# Shaping an antibody against a KEOPS complex subunit

An aspartate on a β-strand was the most distinctive residue of this site, with polar side chains from the antibody gathered around it. It belonged to a KEOPS complex subunit from Thermoplasmatales archaeon SG8-52-4. The binder was an antibody Fv, with its heavy chain (HC) and light chain (LC) each numbered sequentially.

Target sequence: MKSFQNRWGEIMDFKCDIIIEFDTDEKVKNVKKSIEVDNFDFVTLKVIGKKLEAHIKAKSISSLLHTLDDYLACISIASNIVD

Starting design: VH: QVQLVQSGAEVKKPGSSVKVSCKASGGTFSYLAISWVRQAPGQGLEWMGWINIRTGTANYAQKFQGRVIITADESSNTAYMELNSLKSEDTAVYYCAKIMPYRRGGILIIGGIGMDIWGQGTMVTVSS VL: DIVLTQTPLSLPVSLGDQASISCRSSQSLQGYSPYISRHWYLQKPGQSPKLLIYKASNRFSGVPDRFSGSGSGTDFTLKISRVEAEDLGVYFCSQSLLPIYTTFGAGTKLELK

Backbone model:
């Protein structure tokens, strides 16, 4: 997928937010610690109660979706969440 | 029961701007994503963009890049759509709609799923 | 960009008829296919659109079971097993690329012969 530019020639970021809802506060904290080791520059993590919020940005749609897929895979492994 | 209530109809001159509001009520909003969709008279639906009200994160349809600004006020659960440099072709009903979360086990992905609750629409007329 | 081609654009029926509406997504996808979802909406005259089917085949709450959705690949279909007067209006197919953007088909007017 191509990067988009506005009328001034700037490459526009594509963004997504995911909220991951866990059964317990402990599980949220453990998952966050596990995935912080991977430290994606394009991903910001925030814990609110039983929720982990991940904020992802990228310069192209393809890059955003690849980052999202990698991130969800990491969370699934860290939390033992099965598809 | 979640409801979306939009601001009233507007008549605008070409070259001006319009800002339409969309207030969500009747629910607990630990997450709330709002999409904006317009419909010119006798025409189909045209997606403009969406916003996560809690974070202010927004994505826009390429057609509207540079002319539309979608914002939110988390404290009032209100989303706003501002369309600049209005032309007669922008005459339409502007809808807001709540985006359903995509659920996969304990994971909720915000944005991009079907729009389950729609506002009543705001008619914006652009004429000299 | 994803283009949705919706057919037919007009569908005259008698009450009690079976109706079928098709939607075809363009083949210019570069996205990751797990993030594509497809939906159907009904808009009655003077009303906001209402969700009927989400994620291709799931009926939204309160939608009668005479409505069904199906599809795979680039094609998806809405069927009404027995058309009632309350089903008349314009049907829009939709496709979303999570979390990026949504596209609508041009609409199909379901109307009496």
């Amino acid at each position: 997928m191509k990067s988009f530019q506005n009328r001034w020639g700037e490459i526009m970021d594509f963004k997504c937010d995911i909220i991951i809802e866990f059964d317990t506060d402990e599980k949220v904290k453990n998952v966050k610690k596990s995935i912080e080791v991977d430290n994606f520059d394009f991903v910001t993590l925030k814990v609110i109660g039983k929720k982990l919020e991940a904020h992802i940005k990228a310069k192209s749609i393809s890059s955003l979706l690849h980052t999202l897929d990698d991130y969800l895979a990491c969370i699934s492994i860290a939390s033992n969440i099965v598809d | 029961q979640v409801q979306l209530v939009q601001s009233g109809a507007e008549v605008k001159k070409p070259g001006s701007s319009v800002k339409v509001s969309c207030k969500a009520s009747g629910g607990t909003f630990s997450y709330l994503a709002i999409s904006w969709v317009r419909q010119a008279p006798g025409q189909g639906l045209e997606w403009m963009g969406w916003i996560n009200i809690r974070t202010g994160t927004a994505n826009y349809a390429q057609k509207f890049q540079g002319r539309v600004i979608i914002t939110a006020d988390e404290s009032s659960n209100t989303a706003y759509m501002e369309l600049n440099s209005l032309k007669s072709e922008d005459t339409a009903v502007y809808y807001c709609a709540k985006i359903m979360p995509y659920r996969r086990g304990g994971i909720l992905i915000i944005g991009g799923i079907g729009m389950d609750i729609w506002g009543q629409g705001t008619m914006v007329t652009v004429s000299s | 960009d994803i283009v949705l081609t919706q057919t037919p654009l007009s569908l005259p029926v008698s009450l009690g008829d079976q109706a079928s509406i098709s939607c075809r997504s363009s083949q210019s996808l570069q996205g990751y296919s797990p993030y594509i979802s497809r939906h159907w909406y009904l808009q009655k005259p003077g009303q906001s659109p209402k969700l009927l089917i989400y994620k291709a085949s799931n009926r939204f709450s309160g939608v009668p079971d005479r409505f069904s959705g199906s599809g795979s690949g680039t094609d998806f279909t809405l069927k009404i097993s027995r058309v009632e007067a309350e089903d008349l209006g314009v049907y829009f197919c939709s496709q979303s690329l999570l979390p990026i953007y949504t596209t609508f088909g041009a609409g199909t007017k379901l109307e009496l012969k």

All structures were computed, and every effect described came from an assessment of the modelled interface, with nothing measured.

In the starting model, CDR-H2 hydrogen-bonded to that aspartate, target Asp17. CDR-H3 ran alongside the same strand, pairing backbone to backbone with target Asp17, Ile19 and Glu21, while the LC loops covered a helical patch that included target Ile61, Leu64 and Leu65. Each round mutated the best design so far, called the template, and was compared with it.

## The heavy-chain loops along the strand

In round 1, the variant with HC Asn52 to Thr and HC Ile109 to His was predicted to bind far more weakly than the template. HC Asn52 had hydrogen-bonded to target Asp17, and HC Ile109 had rested on target Ile18. The variant had no reliable placement. Threonine may have fallen short of the aspartate, or histidine may have suited the nonpolar contact poorly, but the effects could not be separated.

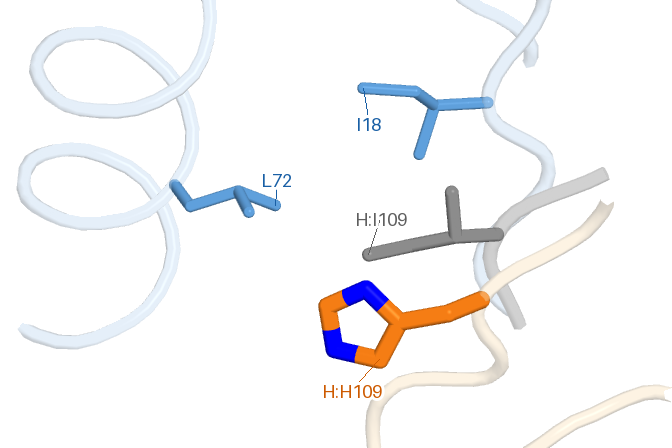
HC Ile109 to His near target Ile18 and Leu72, with the old side chain gray, the new one orange and target residues blue. The close-ups each come from a single predicted structure, whose polar contacts are dashed; the text counts only contacts that most of the models share.

Introduced alone in round 2, HC Leu108 to Asn severely impaired predicted binding. The leucine's backbone had paired with target Ile19, and no dependable pose remained. Asparagine can form the same backbone bond, so the loss may have reflected its lower preference for strands or its polarity beside an isoleucine.

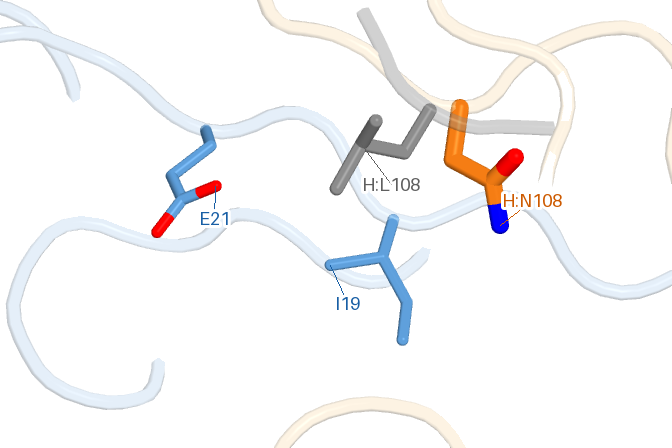
HC Leu108 to Asn, overlaid on the template's pose, with target Ile19 and Glu21.

With HC Arg104 to Pro in round 3, predicted binding went down. The arginine had only grazed target Leu72, and proline made no lasting contact. So faint a contact hardly explained the loss, though proline may have restricted the loop's shape.

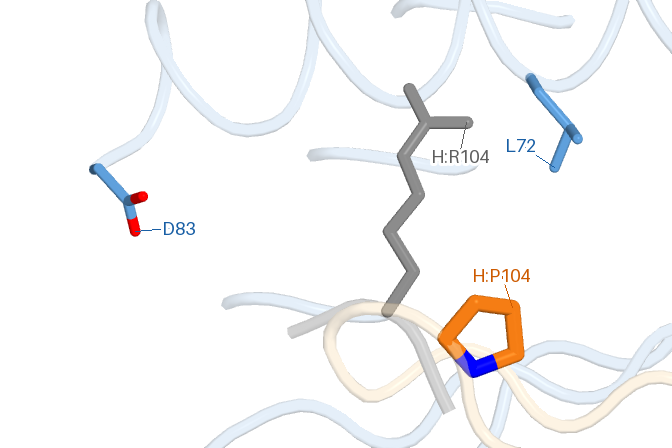
HC Arg104 to Pro, with target Leu72 and Asp83.

## The light chain and the helical patch

The round 4 variant, carrying LC Tyr32 to Phe, LC Leu97 to Tyr and LC Tyr101 to Arg, was expected to bind much more weakly than the template. LC Tyr32 and LC Leu97 had lain against target Leu65, and LC Tyr101 against target Ile61. The new complex was too uncertain to interpret. Extra bulk or a charge on this hydrophobic surface could each have contributed.

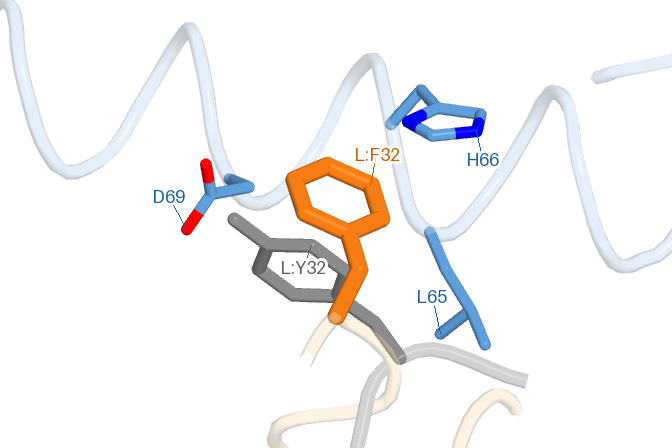
LC Tyr32 to Phe, overlaid on the template's pose, with target Leu65, His66 and Asp69.

When introduced in round 5, HC Ser30 to Arg and LC Pro99 to Leu impaired modelled binding. The serine had made no stable contact, whereas the proline had nestled against target Cys16 and Leu64. Leucine may have crowded that spot, but the pose was uncertain and the arginine could also have been responsible.

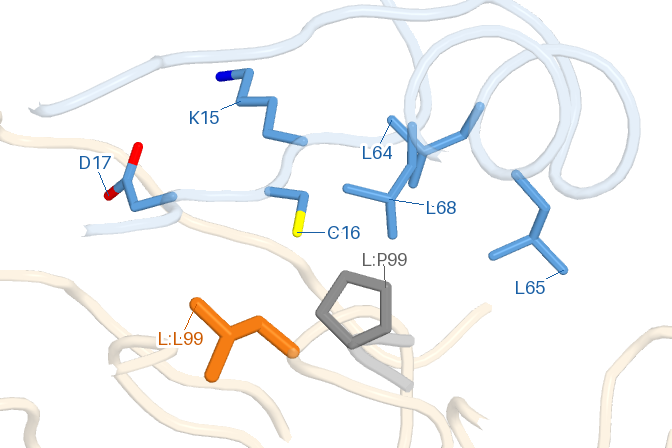
LC Pro99 to Leu, with target Cys16, Leu64 and their neighbours.

## Target Asp17 and its surroundings

For HC Ser30 to Lys with HC Thr55 to Lys, in round 6, predicted binding fell sharply. HC Thr55 had hydrogen-bonded to target Asp17, and the variant could not be placed with confidence. Although lysine complements an aspartate's charge, its long side chain may have been unable to reproduce the close fit of a hydroxyl.

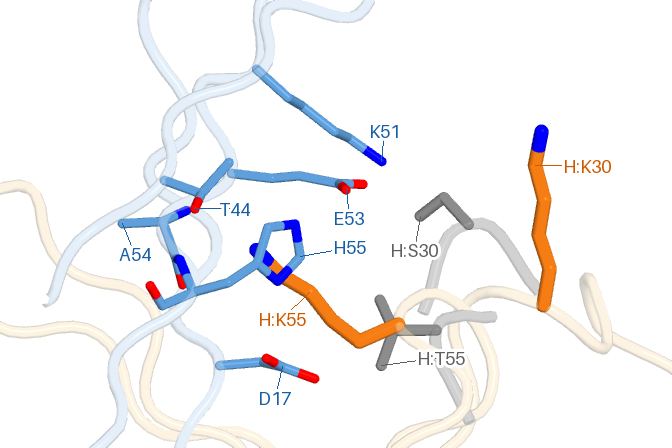
HC Thr55 to Lys and HC Ser30 to Lys, overlaid on the template's pose, with target Asp17, Lys51, Glu53 and His55.

In round 7, the variant with HC Thr57 to Ile and HC Ile109 to Val was predicted to bind far more weakly than the template. HC Thr57 had leaned on target Lys15 and Asp17, hydrogen-bonding to the latter, and HC Ile109 had met target Ile18. No trustworthy pose emerged. Isoleucine lacks threonine's hydroxyl and valine offers less nonpolar surface than isoleucine, so either loss could have mattered.

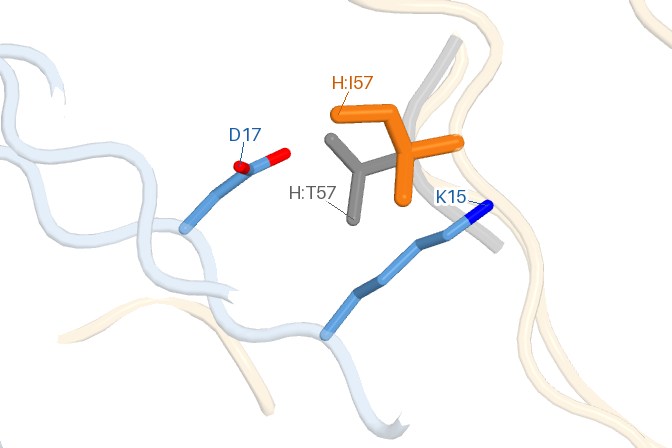
HC Thr57 to Ile, with target Lys15 and Asp17.

Introduced by itself in round 8, HC Ser30 to Lys impaired predicted binding. The serine had no steady partner and the variant's pose was unresolved, so contacts did not explain this. The drop was smaller than in round 6, suggesting that HC Thr55 to Lys had added a cost there.

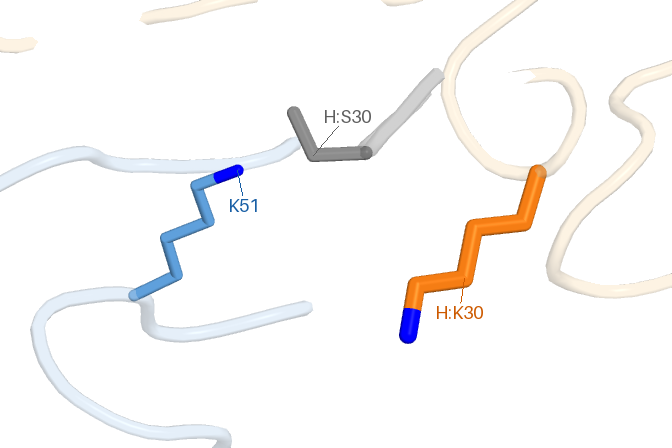
HC Ser30 to Lys, overlaid on the template's pose, with target Lys51.

With HC Gly106 to Arg and HC Leu108 to Arg in round 9, computed binding went down. These positions had made backbone hydrogen bonds with target Glu21 and Ile19, respectively, and the variant lacked a reliable pose. Alternate residues of a strand point the same way, so the arginines may have crowded or repelled each other.

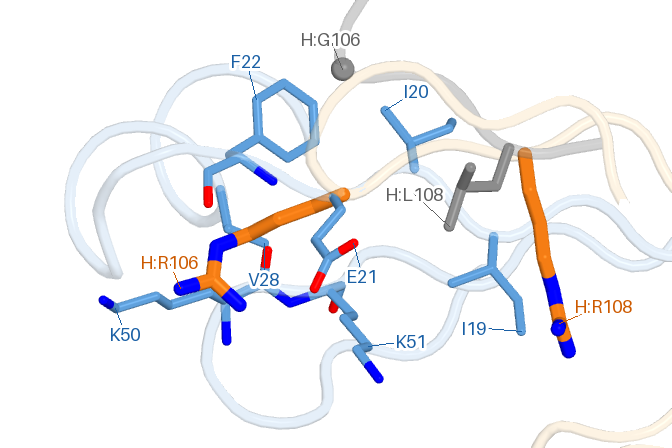
HC Gly106 to Arg and HC Leu108 to Arg, overlaid on the template's pose, with target Ile19, Glu21, Lys50 and Lys51.

The round 10 variant, combining HC Arg104 to Ala, HC Ile110 to Lys and LC Gln30 to Arg, was expected to bind much more weakly than the template. Of these positions, only HC Ile110 had been closely engaged, pairing with the backbone of target Asp17 and lying against target Asp17 and Ile19. Lysine may have disturbed that fit, though the uncertain pose and accompanying mutations left this open. The starting design remained the template.

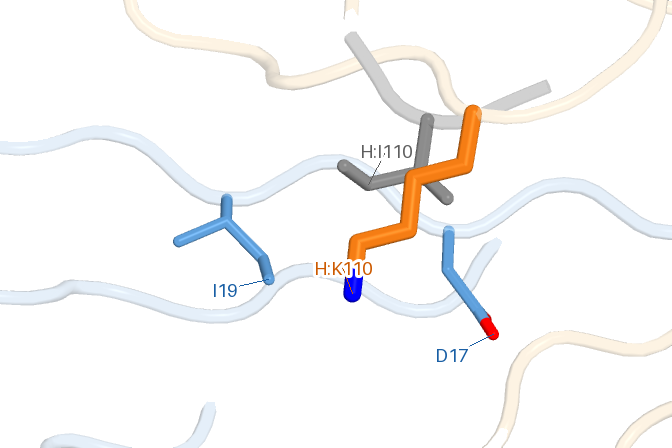
HC Ile110 to Lys, overlaid on the template's pose, with target Asp17 and Ile19.

## CDR-L3 and the interface tyrosines

When introduced in round 11, LC Ile100 to Val improved predicted binding, and the variant became the template. Isoleucine had touched target Phe14, Ile61 and Leu64. Valine kept target Phe14 and Ile61, while LC Tyr32 gained a contact with target Ser62. A smaller side chain, still branched and hydrophobic, may have let the light chain settle more comfortably.

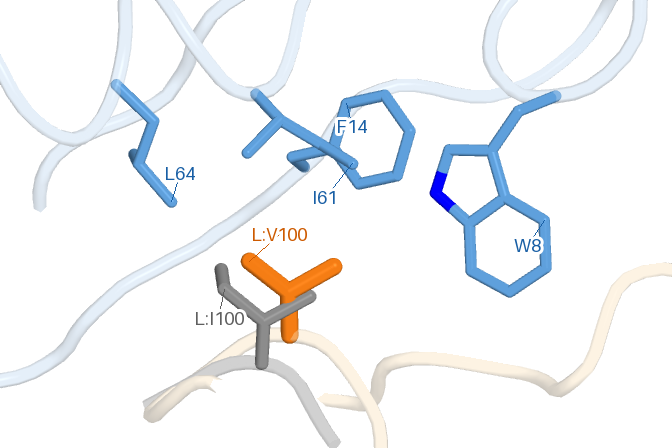
LC Ile100 to Val, with target Trp8, Phe14, Ile61 and Leu64.

For HC Tyr31 to Ser with LC Tyr101 to Gln, in round 12, modelled binding declined. Serine lost the ring's contact with target Ile19. LC Tyr101 had rested on target Trp8 and Ile61, whereas glutamine merely brushed the latter. The pose shifted, and packing was also lost between HC Thr55 and target Asp17, LC Tyr32 and target Ser62, and LC Pro99 and target Leu64. One or both rings probably helped to position the antibody.

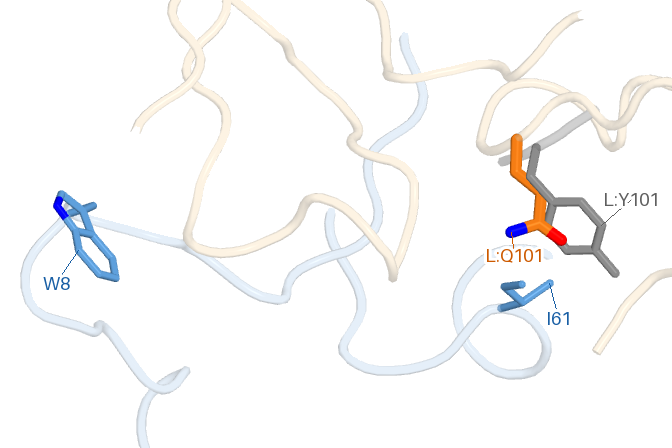
LC Tyr101 to Gln, with target Trp8 and Ile61.

In round 13, the variant with HC Ser30 to Ile, HC Tyr31 to Gly and LC Tyr35 to Ser was predicted to bind more weakly than the template. HC Ser30 had skimmed target Lys51, and HC Tyr31 had covered target Ile19. LC Tyr35 had spanned target Leu65, Leu68 and Asp69, hydrogen-bonding to that aspartate. None of the replacements held a contact, and the antibody took a different pose, plausibly through loss of aromatic surface.

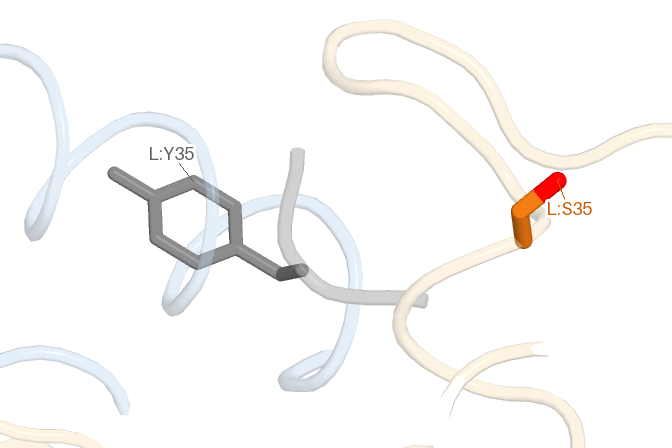
LC Tyr35 to Ser, with the old binder overlaid on the new pose and no target residue close enough to draw.

## Within CDR-H3 and CDR-H2

Introduced together in round 14, HC Ile99 to Asp and HC Tyr102 to Phe improved predicted binding, and both entered the template. Neither position held a target contact before or after, but HC Ile107 gained one with target Ile18. An indirect effect on the shape of CDR-H3 was possible, though neither mutation could be credited alone.

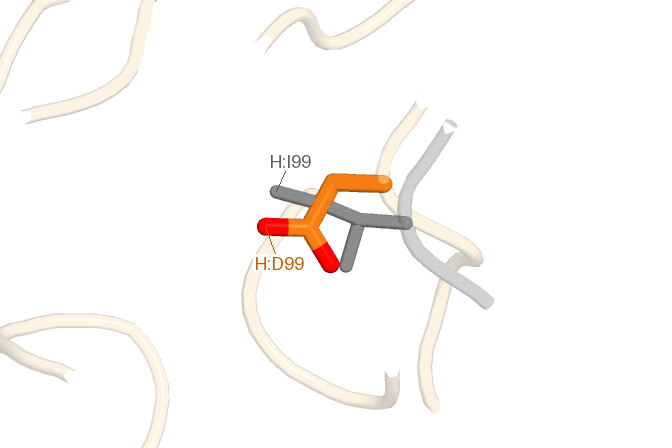
HC Ile99 to Asp, with no target residue close enough to draw.

With HC Asn52 to His, HC Gly106 to Pro and LC Pro99 to Ala in round 15, predicted binding went up, and all three were carried forward. Histidine kept the hydrogen bond to target Asp17 and also pressed against it. HC Gly106 had by then only grazed target Ile19, Ile20 and Glu21, whereas proline restored the backbone bond to target Glu21, perhaps by stiffening the loop. Proline has no backbone NH, but its carbonyl can still accept such a bond.

LC Ala99 gave up the contacts with target Cys16 and Leu64, and HC Ile107 left target Ile18. Meanwhile HC Tyr31 gained a hydrogen bond to target Lys51, HC Asn59 settled against target Lys15, and HC Ile109 reached target Leu68. The improvement belonged to the set as a whole.

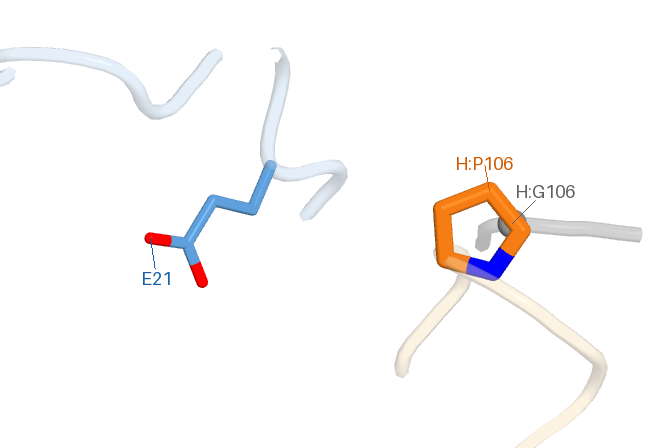
HC Gly106 to Pro, with target Glu21.

The round 16 variant, carrying HC Thr55 to Arg, HC Ala58 to Pro and HC Ile109 to Asn, was expected to bind far more weakly than the template. The threonine had hydrogen-bonded to target Asp17, the alanine had brushed target Lys15, and the isoleucine had lain against target Ile18 and Leu68. No convincing pose survived. An oversized partner for the aspartate, a constrained backbone and a polar group among hydrophobic residues were all plausible causes.

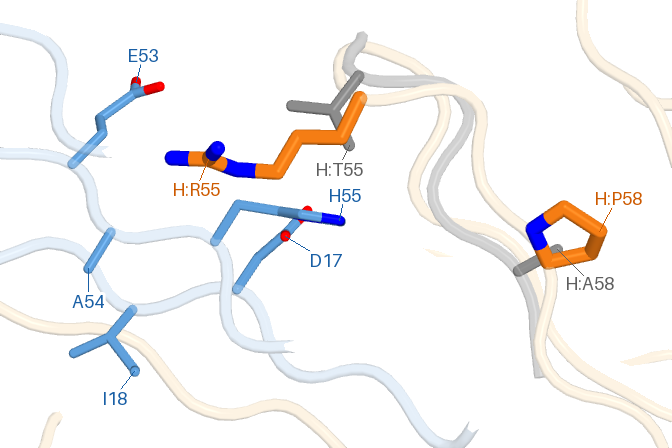
HC Thr55 to Arg and HC Ala58 to Pro, overlaid on the template's pose, with target Asp17, Ile18, Glu53 and His55.

## CDR-L1 and the end of CDR-H2

When introduced in round 17, HC Ala58 to Thr and LC Ile36 to Thr had no clear effect on predicted binding, and neither was kept. HC Thr58 touched target Lys15 as lightly as alanine had, and the LC position made no lasting contact with either side chain.

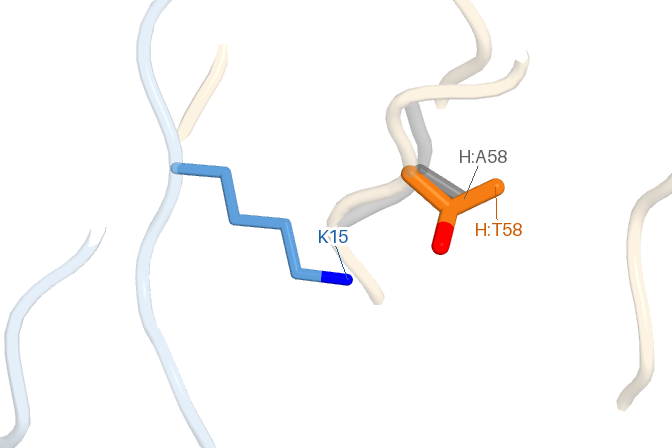
HC Ala58 to Thr, with target Lys15.

For LC Gly31 to His in round 18, computed binding stayed about level, and the template was retained. Neither residue engaged the target steadily, which suggested that the added ring lay outside the interface.

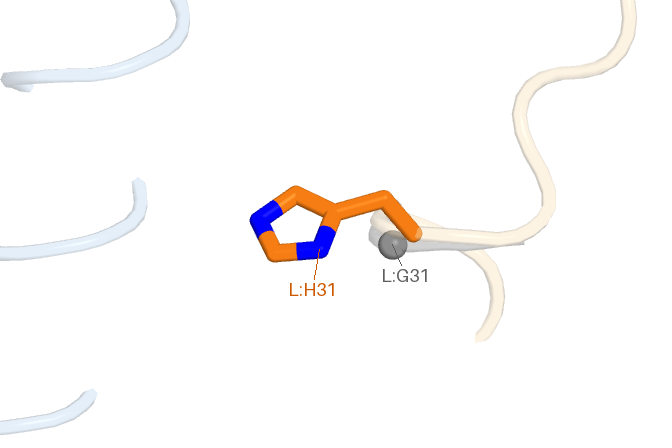
LC Gly31 to His, with no target residue close enough to draw.

## The whole interface

The best design was the template from round 15, carrying HC Asn52 to His, HC Ile99 to Asp, HC Tyr102 to Phe, HC Gly106 to Pro, LC Pro99 to Ala and LC Ile100 to Val. It was predicted to bind far better than the starting design, with a confidently modelled interface.

Final design: VH: QVQLVQSGAEVKKPGSSVKVSCKASGGTFSYLAISWVRQAPGQGLEWMGWIHIRTGTANYAQKFQGRVIITADESSNTAYMELNSLKSEDTAVYYCAKDMPFRRGPILIIGGIGMDIWGQGTMVTVSS VL: DIVLTQTPLSLPVSLGDQASISCRSSQSLQGYSPYISRHWYLQKPGQSPKLLIYKASNRFSGVPDRFSGSGSGTDFTLKISRVEAEDLGVYFCSQSLLAVYTTFGAGTKLELK

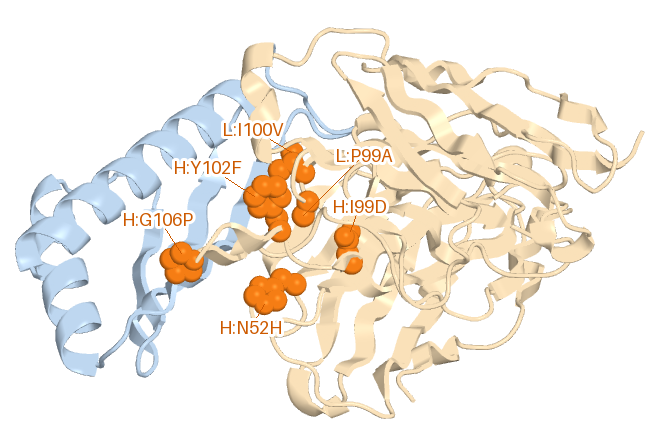
The final complex, with the target pale blue, the binder pale orange and side chains that differ from the start as orange spheres.

The predictions favored compact hydrogen-bonding side chains around target Asp17, supplied by HC His52, HC Thr55 and HC Thr57, with HC Arg54 forming a salt bridge to target Glu53 nearby. Along the strand, they favored a nonpolar run from HC Pro106 to HC Ile110. Its backbone paired with the target while its side chains met target Ile18, Ile19 and Ile20.

On the helical patch, the favored design used rings at LC Tyr32 and LC Tyr35 and aliphatic side chains at LC Leu97 and LC Val100, where valine was preferred to isoleucine. Another ring, HC Tyr31, engaged target Ile19 and Lys51.

The predictions disfavored HC Leu108 to Asn, HC Arg104 to Pro and HC Ser30 to Lys individually. Less certainly, because the mutations came in groups, they argued against long basic replacements for HC Thr55, polar replacements for HC Ile109 or HC Ile110, and removing the rings of the contacting tyrosines.